Designing a nanobody against PurS

The target is the bacterial phosphoribosylformylglycinamidine synthase subunit PurS: MKARVEVMLKAGVLDPQGEAVRAALGSLGFAGVNGVRQGKVIELDLAETDAASAEATVRQMCEKLLANTVIESYRISLS

The starting nanobody, numbered sequentially along its chain, is: EVQLVESGGGLVEAGGSLRLSCVASGLTFSLYTMAWFRQVPGQEREFVSHIRSTTGTKYYADSVKGRFTISRDNAKNAMYLQMNELKPDDTAVYYCAATRYILNEVDVPEEYEFWGQGTQVTVSS

The predicted pose of the binder on its target:
């Protein structure tokens, strides 16, 4: 089965890369951009076919590697 | 179209019990994470309880733990909140919420995709 993991910084966490993008957009003439926040999407192709087992495993992958849960949140969809 | 409809609210004396129901159409509960939130007018929505779609794992806000029980019946496409030992502070509009995502932040209202219109619970002293 497939898992789609979306990782974003938590609300209130500083995003230096997002701020750099905001500034660059201003330099290119896009003056109305008041903020930028970036995230990542990770798509996993899993051998597992049981949804409950896949959820547990993918949650562990997020906690151990795919996200820094101190400063990032994640959400998972299984297909 | 996804619709969530809450029912079972009403007026009850302190120490009493109510059972809220949330019935869904346009989605299959076994694929969705479901939650209860509540709101007092002029305040932010407060997390009450959540149940995961796949595992059935249950989470409760500290303020209701031990008094409220979340459950679901996938055959009826329904979720329930059994509220015991009700207090005046439990007075609020109670909302059913749903998302297809498995969340690590289950108590954040912005993470939920679908919402019911709410049912009023009033606890008199």
């Amino acid at each position: 089965m497939k898992a789609r993991v979306e990782v974003m910084l938590k609300a209130g966490v500083l995003d230096p890369q997002g701020e750099a993008v905001r500034a660059a957009l201003g330099s290119l003439g896009f003056a109305g951009v008041n903020g930028v926040r970036q995230g990542k999407v990770i798509e996993l192709d899993l051998a597992e076919t049981d949804a409950a087992s896949a959820e547990a495993t993918v949650r562990q992958m997020c906690e151990k590697l795919l996200a820094n849960t101190v400063i990032e949140s994640y959400r998972i969809s299984l297909s | 179209e996804v619709q969530l409809v809450e029912s079972g609210g009403g007026l009850v004396e302190a120490g009493g019990s109510l059972r809220l129901s949330c019935v869904a159409s346009g989605l299959t509960f076994s694929l969705y994470t479901m939650a209860w939130f509540r709101q007092v007018p002029g305040q932010e929505r407060e997390f009450v309880s959540h149940i995961r779609s796949t595992t059935g794992t249950k989470y409760y806000a500290d303020s209701v733990k031990g008094r409220f029980t979340i459950s679901r019946d996938n055959a009826k496409n329904a979720m329930y909140l059994q509220m015991n030992e009700l207090k005046p502070d439990d007075t609020a509009v109670y909302y059913c919420a749903a998302t297809r995502y498995i969340l690590n932040e289950v108590d954040v209202p912005e993470e939920y995709e679908f919402w019911g219109q709410g049912t009023q619970v009033t606890v008199s002293s």

All structures and binding changes described here are computed predictions, not laboratory measurements.

1. The first variant makes two replacements in the nanobody's CDR3 loop, Y101V and I102F. Y101 lies against R75 and S77 on a target strand. I102 touches the target's E55, R59, I76 and L78, and shares a backbone hydrogen bond with I76. The pair is predicted to diminish binding, and no reliable placement on the target emerges. Valine may cover too little of the strand, or phenylalanine may crowd the space between strand and helix.

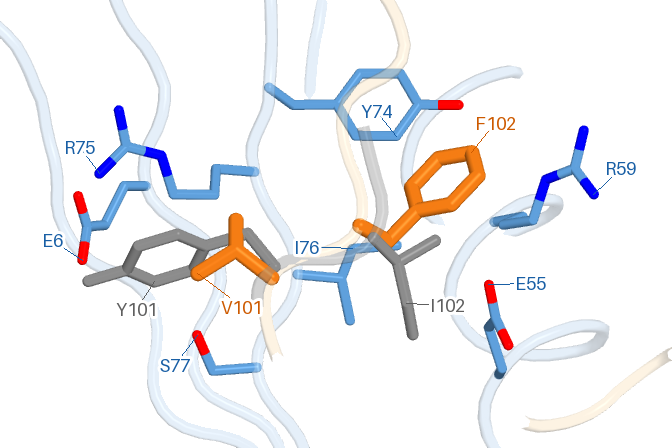
Y101V and I102F near target E55, R59, R75 and I76, with old side chains gray, new ones orange and target residues blue. The close-ups each come from a single predicted structure, whose polar contacts are dashed; some don't hold up in repeat predictions, and the text doesn't count them.

2. Y101H is paired with N104F. The original N104, also in CDR3, rests against target S73 and Y74 and hydrogen-bonds to the Y74 backbone. Computed binding goes down, leaving the complex uncertain. Phenylalanine has no side-chain hydrogen-bonding group, and histidine offers a smaller, more polar ring than tyrosine. Either could matter.

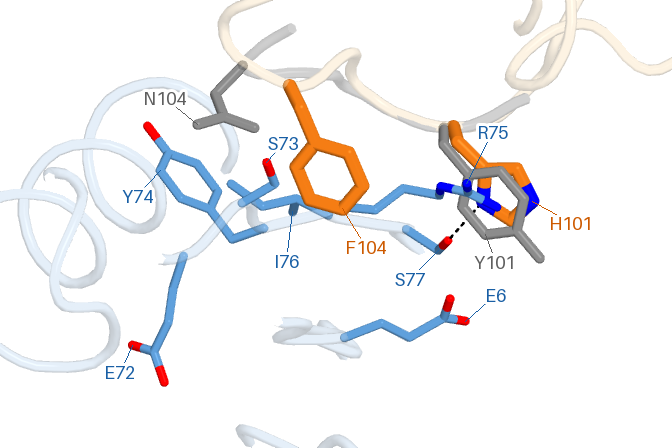
Y101H and N104F beside target S73, Y74, R75 and S77.

3. Y101Q and N104Y alter the same two contacts with the target strand. The predicted effect is negative, with no dependable binding position. Glutamine gives up the flat ring at 101, while tyrosine may be too bulky so near the target backbone.

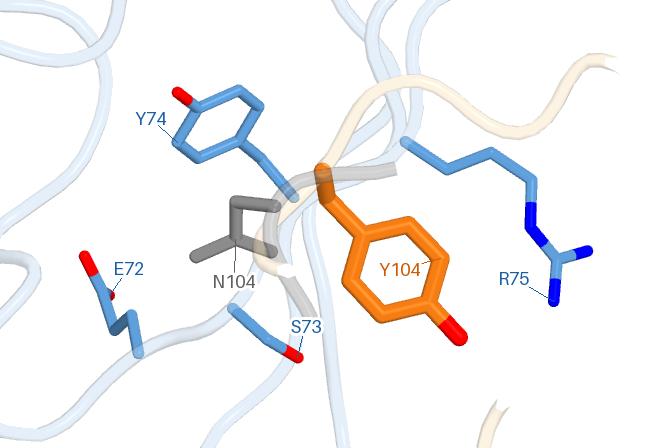
N104Y beside target S73, Y74 and R75.

4. This variant combines Y59R in CDR2 with E105D in CDR3. The nanobody's Y59 only grazes the target's R59, and E105 lies against target K10 and S73. Computed binding falls, and the arrangement is unresolved. The new arginine could repel the target's, or the shorter aspartate could fall short of K10.

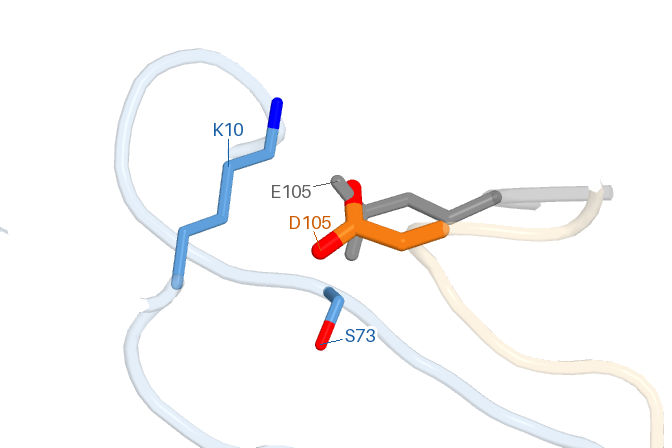
E105D near target K10 and S73, with the variant overlaid on the earlier design's pose.

5. I102V shortens the side chain between the target's helix and strand, and N104A removes the amide beside target Y74. Together they are predicted to diminish binding, and the nanobody finds no clear position. Valine may leave a small gap, and alanine's side chain cannot hydrogen-bond.

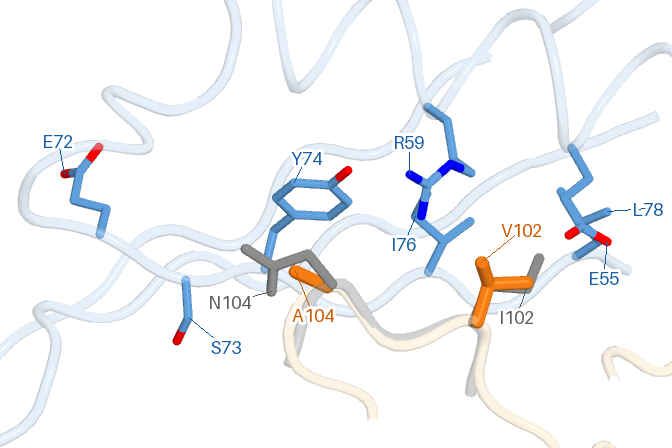
I102V and N104A near target E55, Y74, I76 and L78.

6. Y101D puts an acid in place of the ring on target R75, while I102L rearranges the side chain on target I76 and L78. The predicted effect is negative, and new contacts cannot be assigned. Aspartate might attract R75, but it offers little packing surface. Leucine matches isoleucine in size but branches differently, which may spoil the fit.

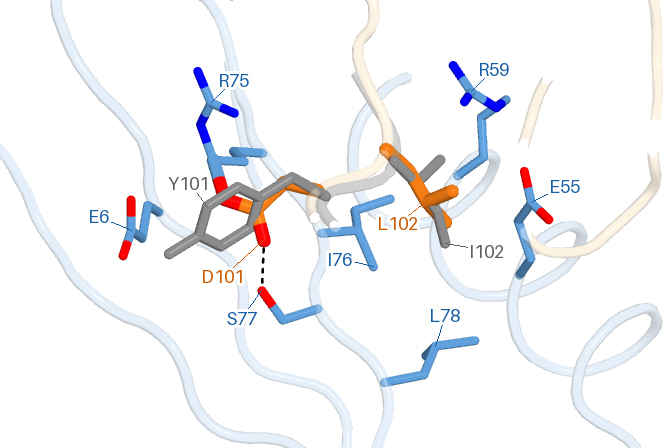
Y101D and I102L near target R75, I76, S77 and L78.

7. I102Q comes with N104Y, changing both residues that hydrogen-bond to the target strand's backbone. Computed binding goes down, with no trustworthy model of the complex. A polar amide probably suits the hydrophobic I76 and L78 poorly, and the large ring at 104 is again a suspect.

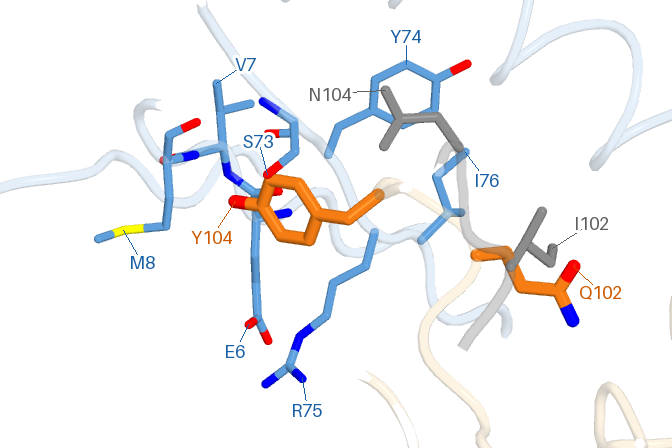
I102Q and N104Y with target S73, Y74 and I76, the variant superimposed on the earlier pose.

8. R100F replaces a CDR3 residue that just brushes target I76, and I102D replaces its closely packed neighbor. The variant is predicted to diminish binding and has no settled position. A plausible cost is burying aspartate's charge beside hydrophobic residues and the target's acidic E55.

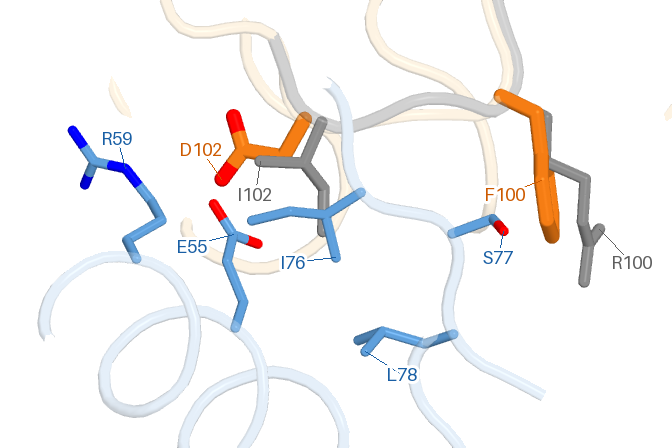
R100F and I102D near target E55, I76 and L78, overlaid on the earlier pose.

9. R52N and T54G both fall in CDR2. The nanobody's R52 forms a salt bridge with target E55 but sits close to the like-charged target R59. T54 touches target A51 and hydrogen-bonds to E55. The predicted effect is negative, and the docking becomes uncertain. Giving up both side-chain links to E55 at once may loosen the hold on the helix.

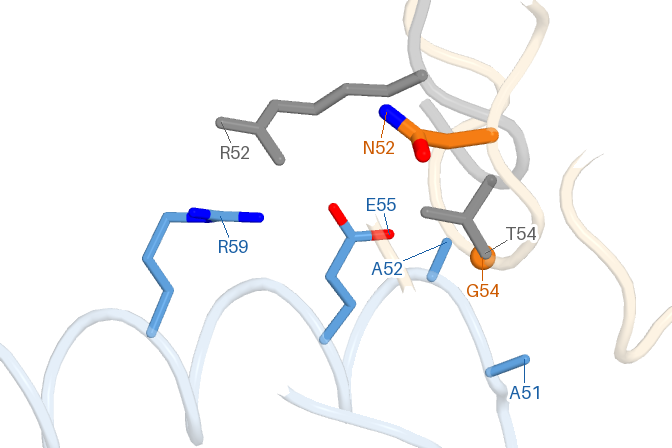
R52N and T54G beside target A51, A52, E55 and R59.

10. Y101D, at the contact with target R75 and S77, is joined by L103G. The nanobody's L103 only skims target Y74 and R75. Computed binding drops, and no reliable contacts can be read. Besides losing the ring at 101, CDR3 gains a flexible glycine that may make its shape harder to hold.

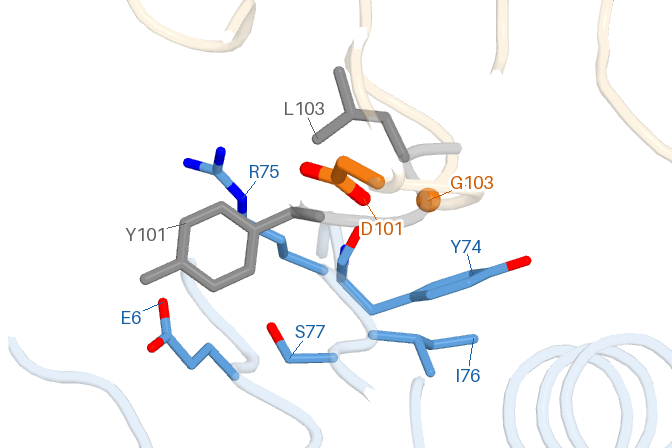
Y101D and L103G near target Y74, R75 and S77.

11. Y101F removes the hydroxyl from the ring on target R75, and I102G removes the whole side chain on target I76 and L78. This is predicted to diminish binding, leaving the placement in doubt. Glycine is the likelier cause, since it gives up far more packing.

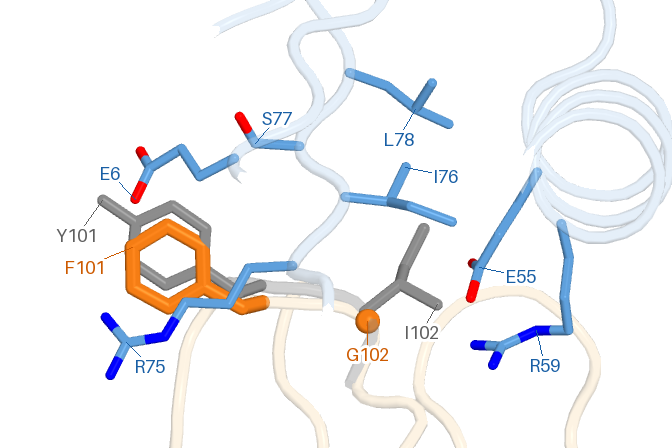
Y101F and I102G near target E55, R75, I76 and L78.

12. R100N and Y101E replace the light contact with target I76 and the fuller one with R75 and S77. Computed binding goes down, and no convincing complex forms. A more negative loop might seem suited to R75, but charge may not compensate for the lost ring.

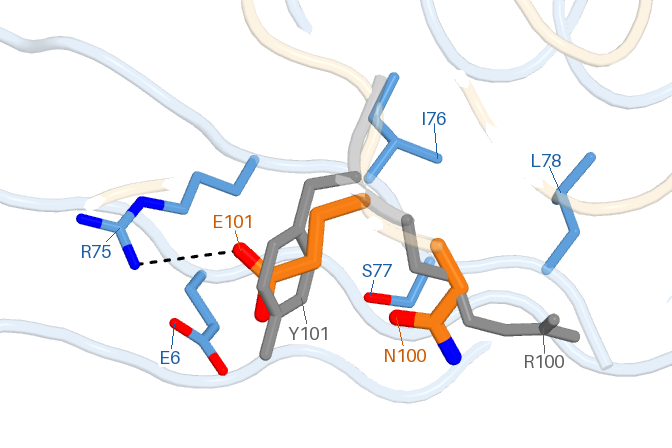
R100N and Y101E beside target R75, I76 and S77.

13. R100L and I102L place leucine at two positions that touch target I76, the first only lightly. The predicted effect is negative, with the binding position unclear. Isoleucine's branching near the backbone favors an extended strand and may matter here, though the loss of R100 could also contribute.

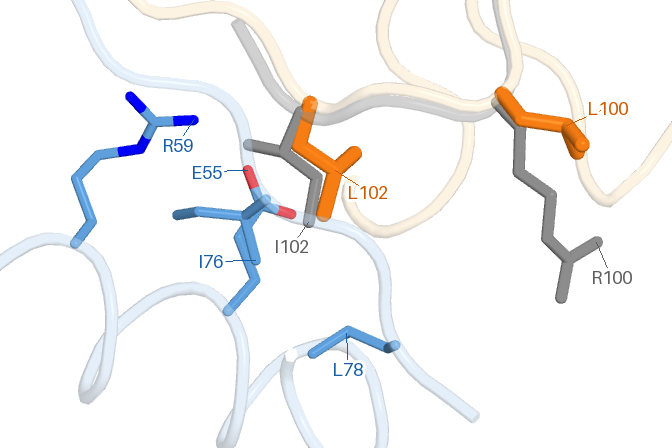
R100L and I102L near target E55, I76 and L78.

14. Y101R replaces the ring on target R75, and E111D shortens a CDR3 acid that barely reaches that same arginine. Computed binding decreases, and the model offers no dependable arrangement. The likely trouble is a positive charge placed beside R75 while a negative one is drawn back.

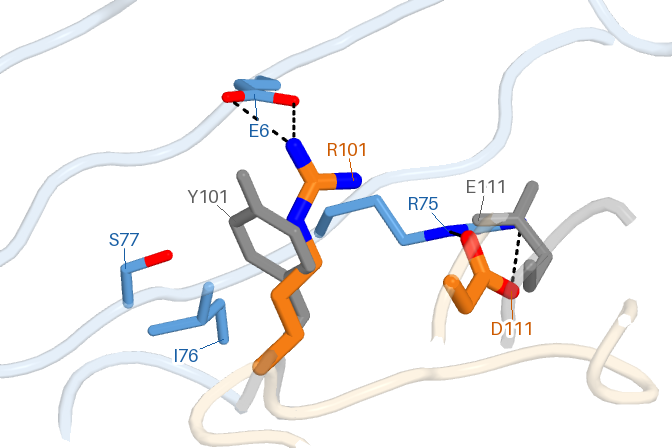
Y101R and E111D near target E6, R75 and S77.

15. R52K changes the nanobody's salt-bridge partner for target E55, and L103P changes the residue skimming target Y74 and R75. The pair is predicted to diminish binding, with no secure placement. Proline may distort the stretch of CDR3 that follows the target strand, and lysine keeps a positive charge near target R59.

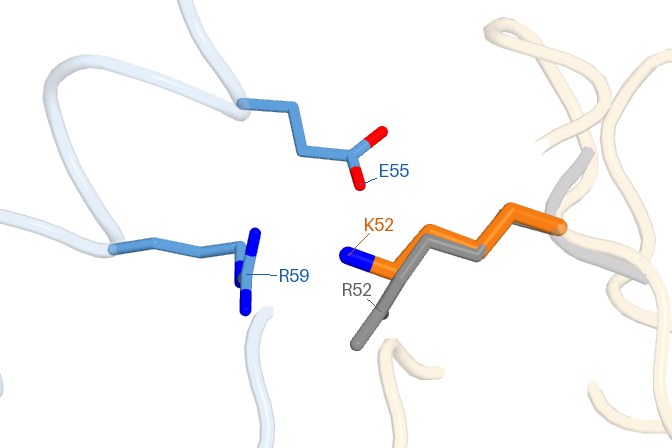
R52K near target E55 and R59, with the variant laid over the earlier pose.

16. Y101R and I102L are combined, altering the contacts along target residues 75 to 78. The predicted effect is negative, and the complex is again unresolved. Charge repulsion and altered branching are both possible causes. The starting nanobody remains the best design so far.

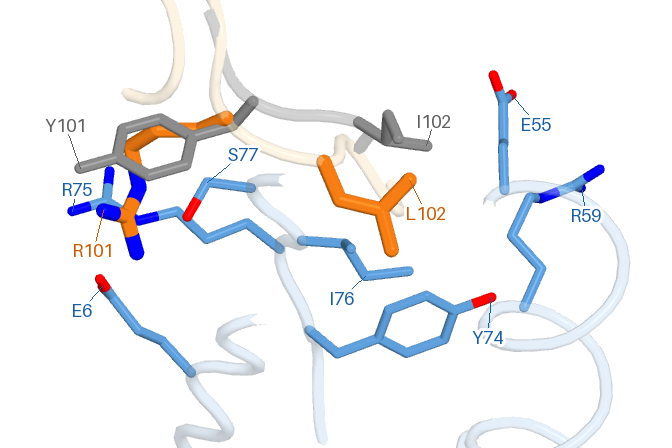
Y101R and I102L near target E55, R75 and I76, superimposed on the earlier pose.

17. T57G changes a CDR2 residue with no lasting target contact, and N104S shortens the residue hydrogen-bonded to the target's Y74 backbone. Computed binding goes up, and both replacements are carried forward. S104 keeps the packing and hydrogen bond with Y74, adds a backbone-to-backbone bond to it, and no longer rests on S73. Elsewhere, the nanobody's R52 now lies against target R59. A small polar side chain probably lets the two backbones approach more closely. G57 still makes no steady contact, but an indirect contribution cannot be excluded.

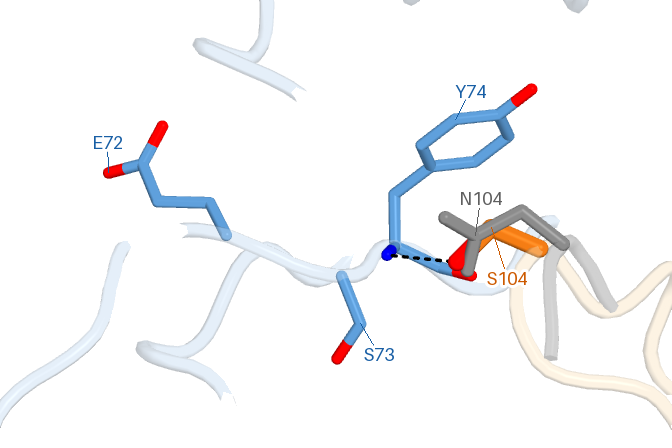
N104S beside target E72, S73 and Y74.

18. The best design so far receives T33S and Y101F. T33, in CDR1, has no consistent target contact, while Y101 lies on target R75 and S77. The predicted effect is positive, and both are kept. F101 touches the same two residues, and S33 stays clear of the target. New hydrogen bonds join the nanobody's T55 to target E55 and its Y59 to target R59. The hydroxyl at 101 seems dispensable, which supports I102G as the problem in variant 11. The contacts at the replaced positions do not explain the gain.

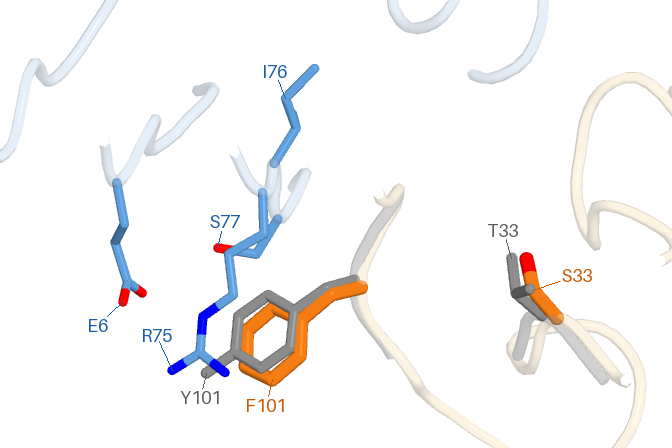
Y101F and T33S, with target R75, I76 and S77.

19. R52S and G56V are made in CDR2 of the best design so far. The nanobody's R52 now presses against the like-charged target R59, and G56 has no steady contact. The variant is predicted to boost binding, and both replacements are retained. S52 hydrogen-bonds to target E55, and V56 packs against target A52 and E55. T54 gains packing on E55, and L103 gains a backbone hydrogen bond to target R59. Meanwhile, T55 loses its contacts with E55, and F101 leaves S77. Relief of charge repulsion and added cover on the helix probably outweigh these losses, though the two replacements cannot be credited separately.

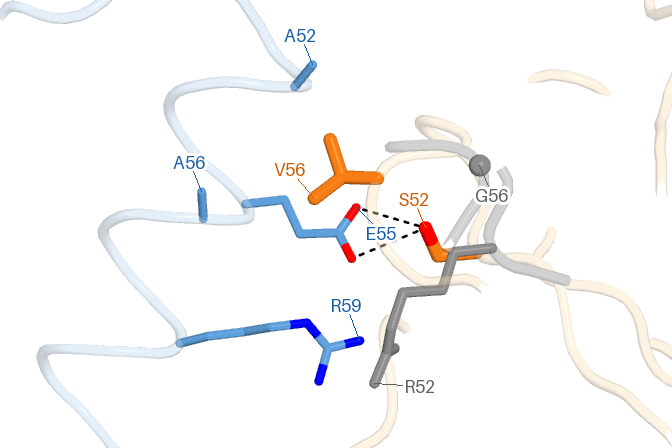
R52S and G56V beside target A52, E55, A56 and R59.

The best design overall carries T33S, R52S, G56V, T57G, Y101F and N104S. Its modelled interface is confident, and its predicted binding is far better than that of the start.

Its sequence is: EVQLVESGGGLVEAGGSLRLSCVASGLTFSLYSMAWFRQVPGQEREFVSHISSTTVGKYYADSVKGRFTISRDNAKNAMYLQMNELKPDDTAVYYCAATRFILSEVDVPEEYEFWGQGTQVTVSS

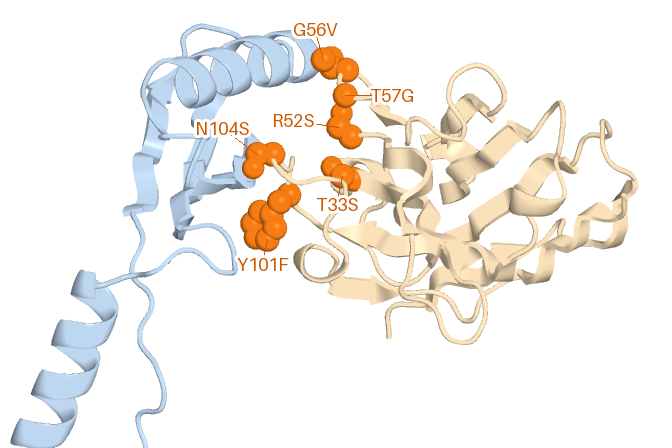
The final complex, with the target pale blue, the nanobody pale orange and the side chains that differ from the start as orange spheres.

The predictions favor a binder that pairs CDR3 with the target strand, through backbone hydrogen bonds from nanobody position 102 to I76 and from 104 to Y74. They favor isoleucine at 102, against target E55, I76 and L78; an aromatic ring at 101, over target R75; and a small polar serine at 104. On either side, the nanobody's E105 meets target K10 and S73, and its E111 forms a salt bridge with target R75. On the target helix, the predictions favor compact, neutral CDR2 side chains: S52 and T54 hydrogen-bond to E55, and V56 covers target A52.

The predictions disfavor variants with charged or non-aromatic residues at 101, any tested replacement of I102, large rings at 104, glycine or proline at 103, or added positive charge near target R59. Every replacement came with a partner, so these preferences are inferred from patterns across variants.